Mutations in a minibinder against a DUF6894 protein

The target was a DUF6894 domain-containing protein from Alphaproteobacteria.

Target sequence: MRFYFDVTNGEHSRDDIGTELADRDEARAEALAVLAPIAGDVFPDEKACSVSVTVRDSDRRPIFQASLALVEGWID

Starting binder sequence: SAEELAEELVEAARRGRGAGEEYLEELAEGVDEEYPDMADEIFEEVYLRIRGDERLAERFLEVLKEEGEDNPYLLRKYYQIKRRLEQ

In silico complex, binder last:
């Protein structure tokens, strides 16, 4: 089955190539595996509040999404 | 084939000439457009050929990250290859 991995980091970027994977559980694992390092590279230097990875199936329909958000503030 | 294309590109890049660096850029820019059905296979074969060459691997990752800024497929390849090289 072919899955597509879109990234939202302020702007939405579409994956038009995709990857052949065995099932939806593998696609979920792939999405989570890329989400963490993207967030780690973005949050220190960007003003983005969140990063998301959206998985679309072979019909190009969204089936899974994972997001990380950073909320920060000084504590008086 | 994915093997033949990857071998040609990596050999050109290893010679350390300006043309070699352009081949890495062309790979990162064009594989998903010219060879969408083989892109995963091409990147796997490139990885197998660069994993023992620290300078070449670093240059390839630099190009992939730059091209991945607006291309989530290439960005995903960047992090996958980076992680494998760190193992």
């Amino acid at each position: 089955m072919r899955f597509y991995f879109d990234v939202t980091n302020g702007e939405h970027s579409r994956d038009d190539i995709g990857t052949e994977l065995a099932d939806r559980d593998e696609a979920r694992a792939e999405a989570l595996a890329v989400l963490a390092p993207i967030a780690g590279d973005v949050f220190p230097d960007e003003k983005a509040c969140s990063v998301s990875v959206t998985v679309r199936d072979s019909d190009r329909r969204p089936i899974f999404q994972a997001s990380l958000a950073l909320v920060e503030g000084w504590i008086d | 084939s994915a093997e033949e294309l990857a071998e040609e590109l990596v050999e050109a890049a290893r010679r350390g000439r300006g043309a070699g660096e352009e081949y890495l850029e062309e790979l990162a820019e064009g594989v998903d457009e010219e060879y969408p059905d083989m892109a995963d296979e091409i990147f796997e074969e490139v990885y197998l050929r660069i994993r023992g060459d620290e300078r070449l691997a670093e240059r390839f990752l630099e190009v992939l990250k730059e091209e991945g800024e607006d291309n989530p497929y290439l960005l995903r390849k960047y992090y996958q290859i980076k992680r494998r090289l760190e193992q």

All structures and changes in binding described here came from computation, not from experiment.

The p.Arg76Ile variant, set against the starting design, was predicted to be a far weaker binder. In the binder's fifth helix, Arg76 had formed salt bridges with target Asp15 and Glu30 and a hydrogen bond to Thr19. Isoleucine still lay against target Phe5 and Val34 but could make none of these polar links, suggesting that hydrophobic contact alone was insufficient beside those acidic residues.

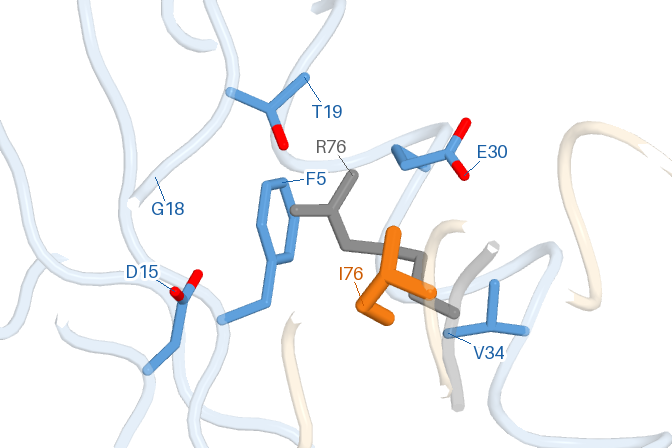
The p.Arg76Ile site, with the old side chain gray, the new one orange, and target residues including Asp15, Thr19 and Glu30 blue. Here and below, any dashes link polar atoms that lie close in one sampled model; the text counts only contacts that most of the models share.

For p.Pro72Ala, predicted binding went up. This binder loop position already rested against target Val7 and Ser13 through Asp15. Alanine added contact with Asp6 and hydrogen bonds from its backbone to Ser13 and the backbone of Arg14, while binder Asn71 also gained a backbone bond to Ser13. Proline lacks an amide hydrogen and restricts the chain, so replacing it probably let the loop pair more closely with the target. The mutation was carried forward.

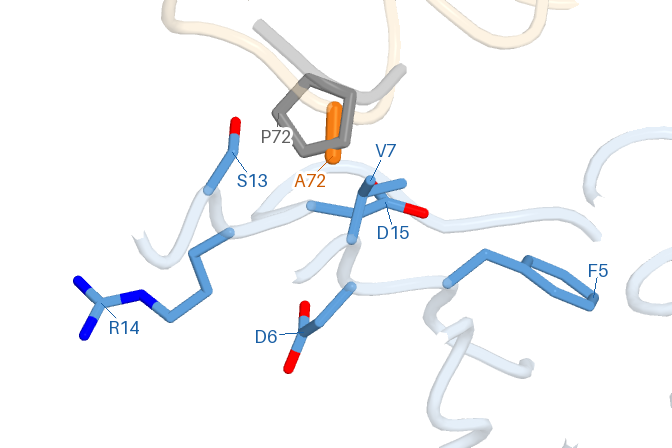
The p.Pro72Ala site with target Asp6, Val7, Ser13 and Arg14.

Swapping in p.Asp40Thr left the binder with weaker predicted binding than the best design so far. Asp40, in the third helix, had touched and hydrogen-bonded to target Thr19, whereas threonine made no lasting contact. Binder Arg76 also lost its salt bridge to target Asp15, so the acidic side chain may have helped organize this polar region.

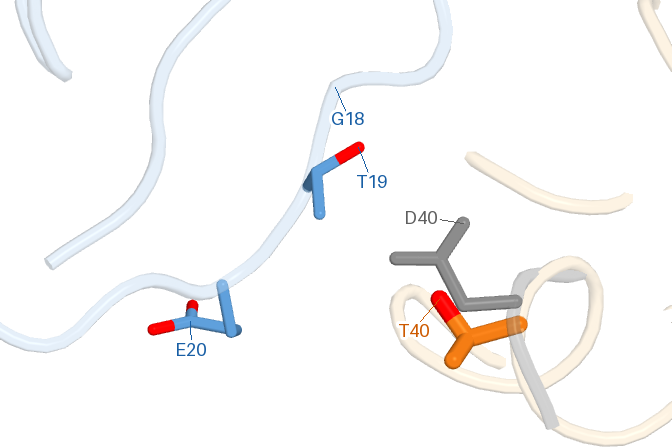
The p.Asp40Thr site with target Gly18, Thr19 and Glu20.

The p.Ala28Ile/p.Arg83Glu design was computed to be a stronger binder than the best design so far, and both mutations were kept. Position 28, in the second helix, had no stable contact with the target before or after. In the fifth helix, Arg83 had only grazed target Ala33, and glutamate made no persistent contact. The contacts did not explain the gain, and neither mutation could be credited alone.

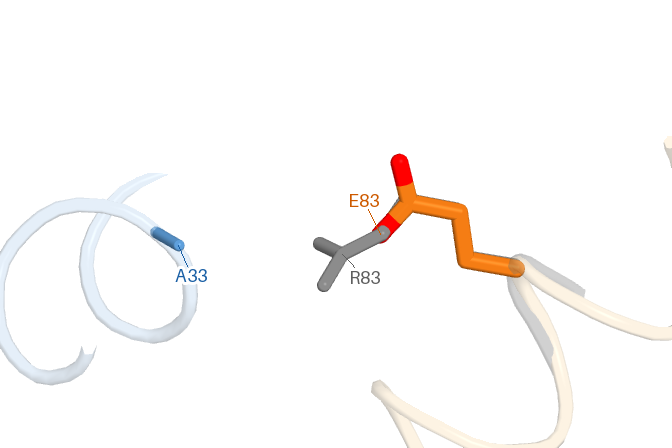
The p.Arg83Glu site with target Ala33.

With p.Asp40Leu, modelled binding went sharply down. Leucine gave up the contact with target Thr19, and the bridge from binder Arg76 to target Asp15 disappeared again. Binder Pro36 and Leu75 newly touched target Ile17 and Val7, respectively, and binder Asp37 paired with target Arg2, but these additions did not compensate. A hydrophobic side chain seemed poorly suited to this position.

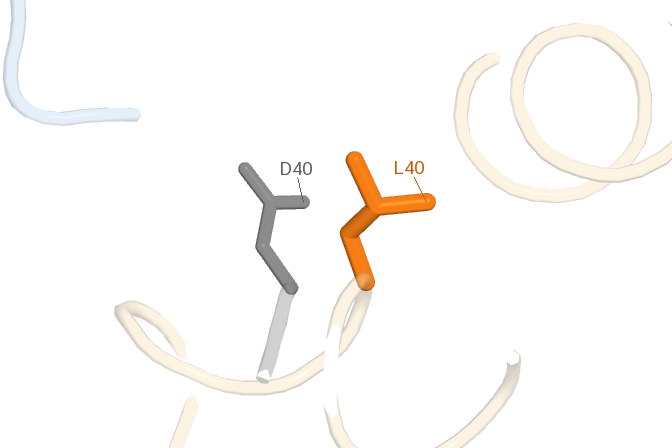
The p.Asp40Leu site, with the old binder overlaid on the new pose and no target residue near enough to be drawn.

Introducing p.Arg76Val left the binder far weaker in the prediction. Of arginine's target partners, valine retained only Val34. Binder Asp40 also let go of target Thr19, and binder Ala72 lost its backbone pairing with target Arg14, so a short, uncharged side chain here appeared to unsettle other parts of the interface.

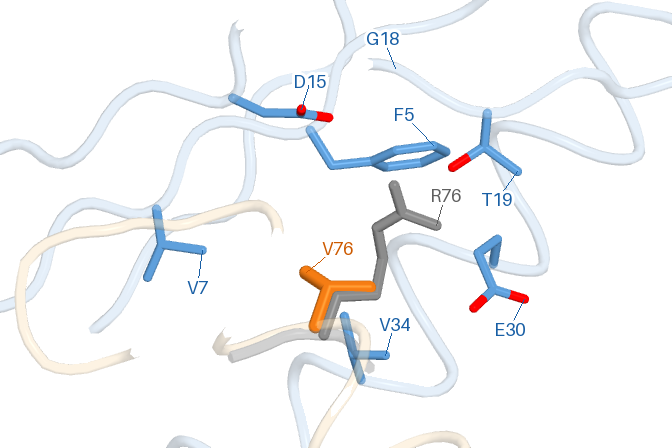
The p.Arg76Val site with target Phe5, Asp15, Glu30 and Val34.

The p.Arg76Val/p.Lys77Glu variant was predicted to bind much more weakly than the best design so far. Val76 merely brushed target Phe5 and Glu30, and its helix neighbor Glu77 lost the faint contact that lysine had made with target Thr19. Binder Asp40 and Ala72 suffered the same losses as before. Since valine alone had already been very costly, the effect of Glu77 remained unclear.

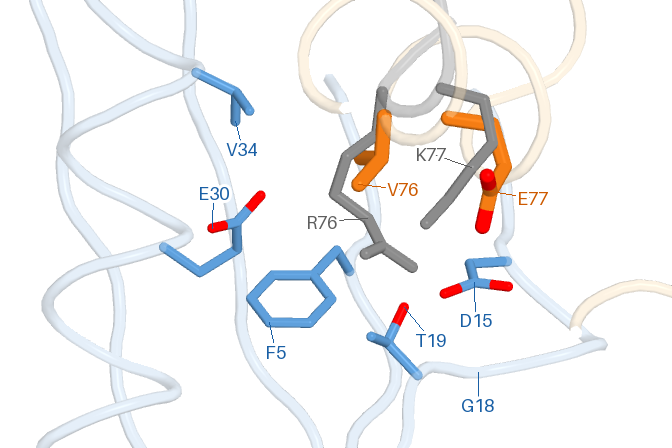
The p.Arg76Val/p.Lys77Glu sites with target Phe5, Asp15, Thr19 and Glu30.

For p.Ala72Leu/p.Leu75Val, computed binding fell steeply. Ala72 had nestled against target Asp6, Val7 and the Ser13 loop, while Leu75, in the fifth helix, had leaned on target Ile38. The variant could not be placed reliably on the target, so its contacts were unknown. Crowding at position 72 and lost hydrophobic contact at position 75 were both plausible causes.

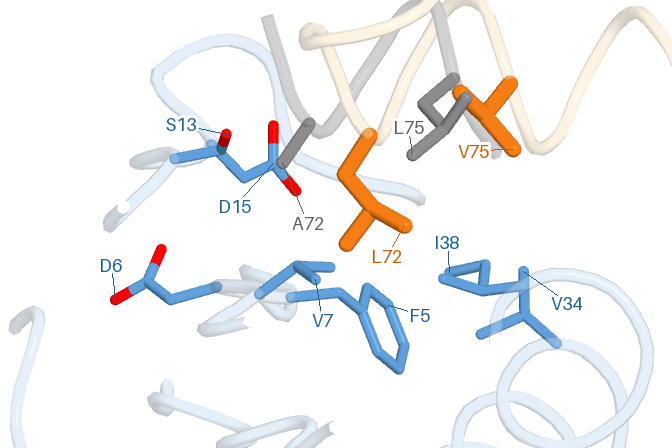
The p.Ala72Leu/p.Leu75Val sites with target Val7, Ser13, Asp15 and Ile38.

Swapping in p.Ala72Trp was expected to leave a far weaker binder. Again, no dependable bound arrangement emerged. The large indole ring probably could not fit where alanine had brought the binder's backbone close to target Ser13 and Arg14.

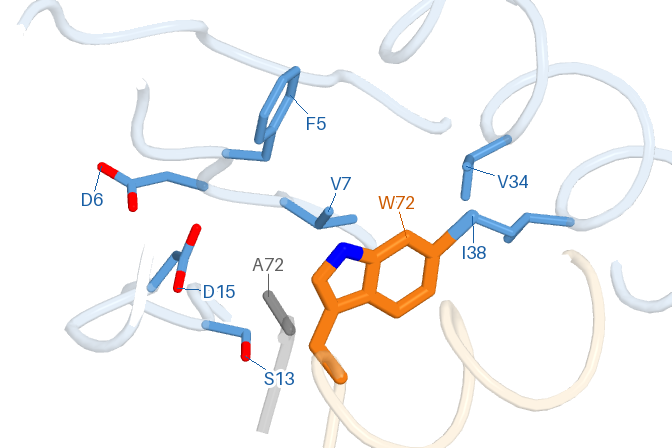
The p.Ala72Trp site with target Asp6, Val7, Ser13 and Asp15.

The p.Ala72Asp variant, set against the best design so far, was a roughly equivalent binder in the prediction. Aspartate preserved the backbone pairing with target Arg14 and hydrogen-bonded to Ser13 and the backbones of Val7 and Arg14. These bonds may have been offset by repulsion from nearby target Asp6. Elsewhere, binder Asn71 lost its bond to target Ser13, and binder Leu75 exchanged target Ile38 for Val7. Alanine was retained.

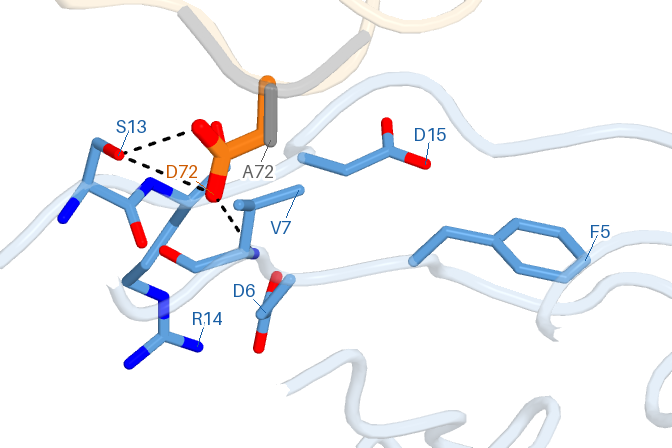
The p.Ala72Asp site with target Asp6, Val7, Ser13 and Arg14.

With p.Arg76Lys, predicted binding was essentially flat. Lysine kept the contacts with target Phe5 and Val34, the hydrogen bond to Thr19 and the salt bridge to Glu30, though not the bridge to Asp15. A long, positively charged side chain therefore seemed to matter more than that particular bridge. Arginine stayed.

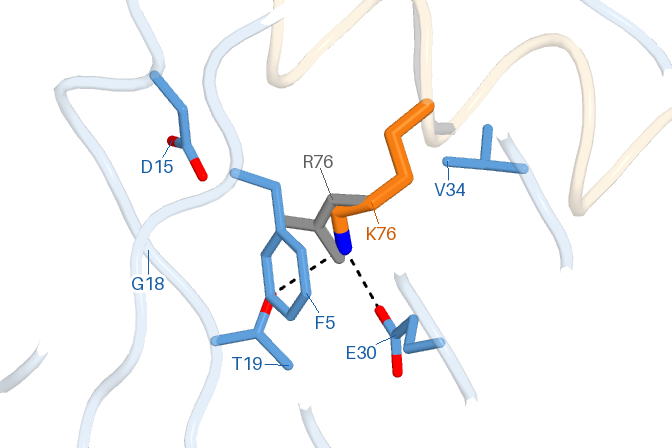
The p.Arg76Lys site with target Phe5, Asp15, Thr19, Glu30 and Val34.

Introducing p.Asp40Glu left modelled affinity about the same, and aspartate was kept. Glutamate still touched target Thr19 but no longer hydrogen-bonded to it. Taken with threonine and leucine, this suggested that negative charge or continued contact with Thr19 counted for more than the hydrogen bond itself.

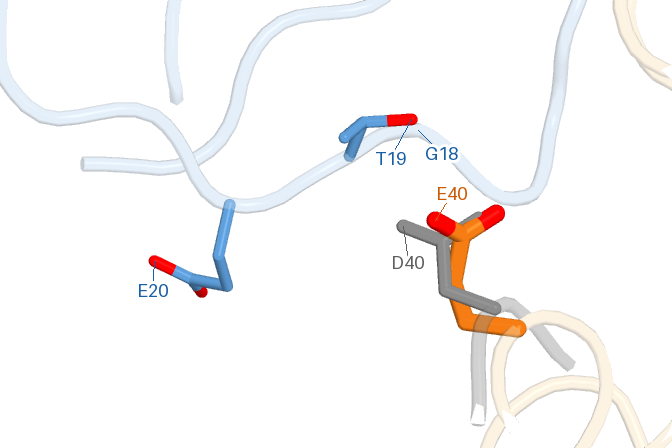
The p.Asp40Glu site with target Gly18, Thr19 and Glu20.

The p.Tyr73Trp design was computed to bind about as well as the best design so far. At the start of the fifth helix, Tyr73 had lain against target Asp15 and Ile17. Tryptophan covered the same residues and also reached Gly18, hydrogen-bonding to its backbone. The added contact brought no clear benefit, and tyrosine remained.

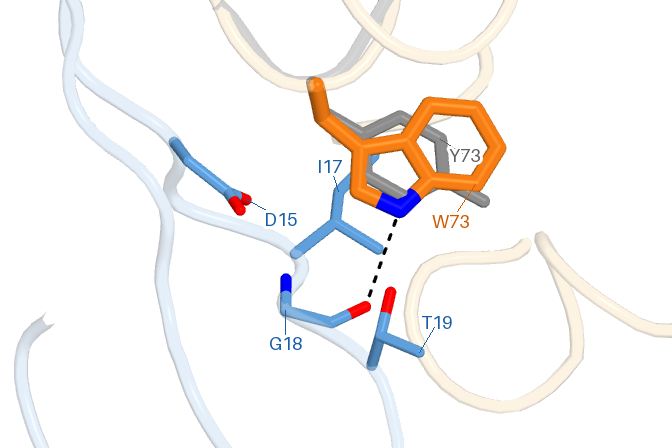
The p.Tyr73Trp site with target Asp15, Ile17 and Gly18.

For p.Tyr73Ile, predicted binding dropped a long way. The binder's placement was too uncertain for new contacts to be assigned. Because both tyrosine and tryptophan had served, the surface around target Asp15 and Ile17 appeared to prefer a broad aromatic ring to a branched aliphatic group.

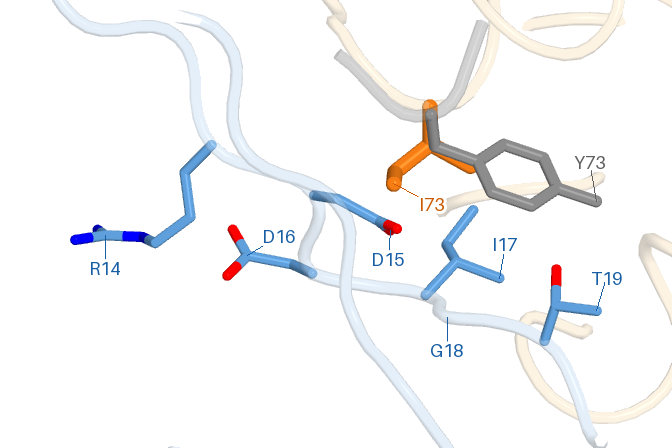
The p.Tyr73Ile variant overlaid on the earlier design's pose, with target Asp15, Ile17 and Gly18.

Swapping in p.Asp32Leu made the binder stronger in the prediction, and the mutation was carried forward. This second-helix position touched target Ile17 both before and after. The likely gain lay in the chemistry of that contact: a carboxylate pays a price for shedding water against a nonpolar side chain, whereas leucine benefits from being covered.

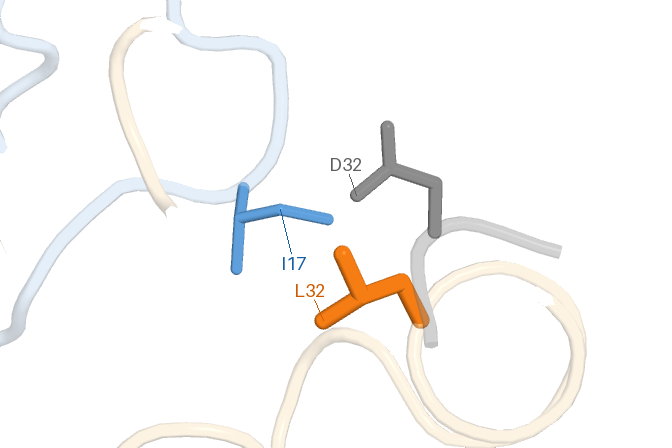
The p.Asp32Leu site with target Ile17.

The p.Asp70Leu variant was predicted to be roughly equivalent to the best design so far, which now included Leu32. At the end of the fourth helix, aspartate and leucine alike only skimmed target Ser13, so there was probably little surface for leucine to bury. It was not adopted.

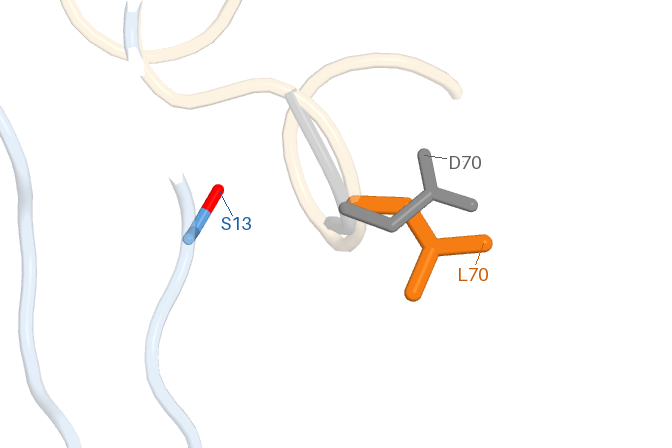
The p.Asp70Leu site with target Ser13.

With p.Asp70Ser, computed binding stayed about level. Serine had the same marginal contact with target Ser13, consistent with a peripheral position that accepted acidic, hydrophobic and small polar residues. Aspartate remained in place.

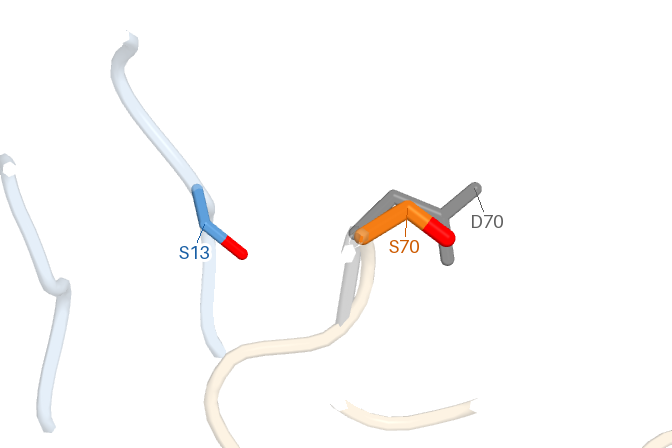
The p.Asp70Ser site with target Ser13.

Introducing p.Arg76Leu left the binder with far weaker predicted affinity. Leucine maintained contact with target Phe5 and Val34 but lost the polar links to Asp15, Glu30 and Thr19, and binder Asp40 lost its own hydrogen bond to Thr19. As with isoleucine and valine, the missing positive charge was the likely cause.

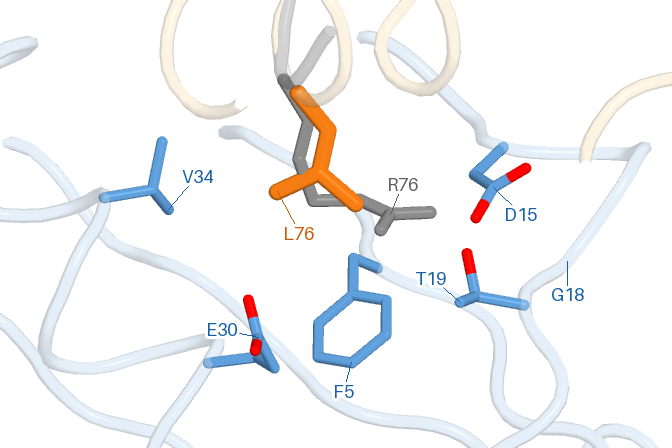
The p.Arg76Leu site with target Phe5, Asp15, Thr19, Glu30 and Val34.

The best design overall carried p.Ala28Ile/p.Asp32Leu/p.Pro72Ala/p.Arg83Glu. It was predicted to bind far better than the starting design, and its interface was modelled with confidence.

Final binder sequence: SAEELAEELVEAARRGRGAGEEYLEELIEGVLEEYPDMADEIFEEVYLRIRGDERLAERFLEVLKEEGEDNAYLLRKYYQIKERLEQ

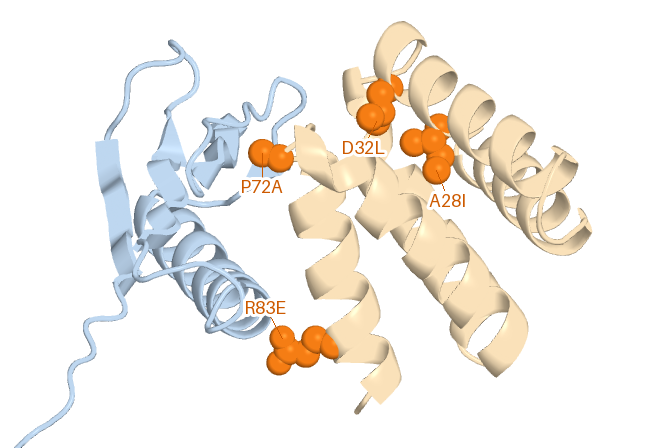
The whole final complex, with the target pale blue, the binder pale orange, and side chains that differ from the start as orange spheres.

The predictions favored an interface built around the binder's fifth helix and the loop before it. Position 76 needed arginine or lysine, able to lie along target Phe5 and Val34 while pairing with Glu30. Position 72 did best with alanine or aspartate, whose backbone could pair with target Arg14, and position 73 with an aromatic ring over target Asp15 and Ile17. On the other helices, the preferred residues were leucine at 32, against target Ile17, and an acidic side chain at 40, beside target Thr19. Binder Ile28 and Glu83 were favored as a pair, for unclear reasons, while position 70 mattered little.

Further contacts in the final model were never tested individually: binder Lys65 with target Asp41, binder Leu75 and Tyr79 along the target helix around Ile38, and binder Gln80 with target Glu30. The choices that the predictions disfavored were aliphatic residues at 76, proline or a bulky side chain at 72, isoleucine at 73, and threonine or leucine at 40.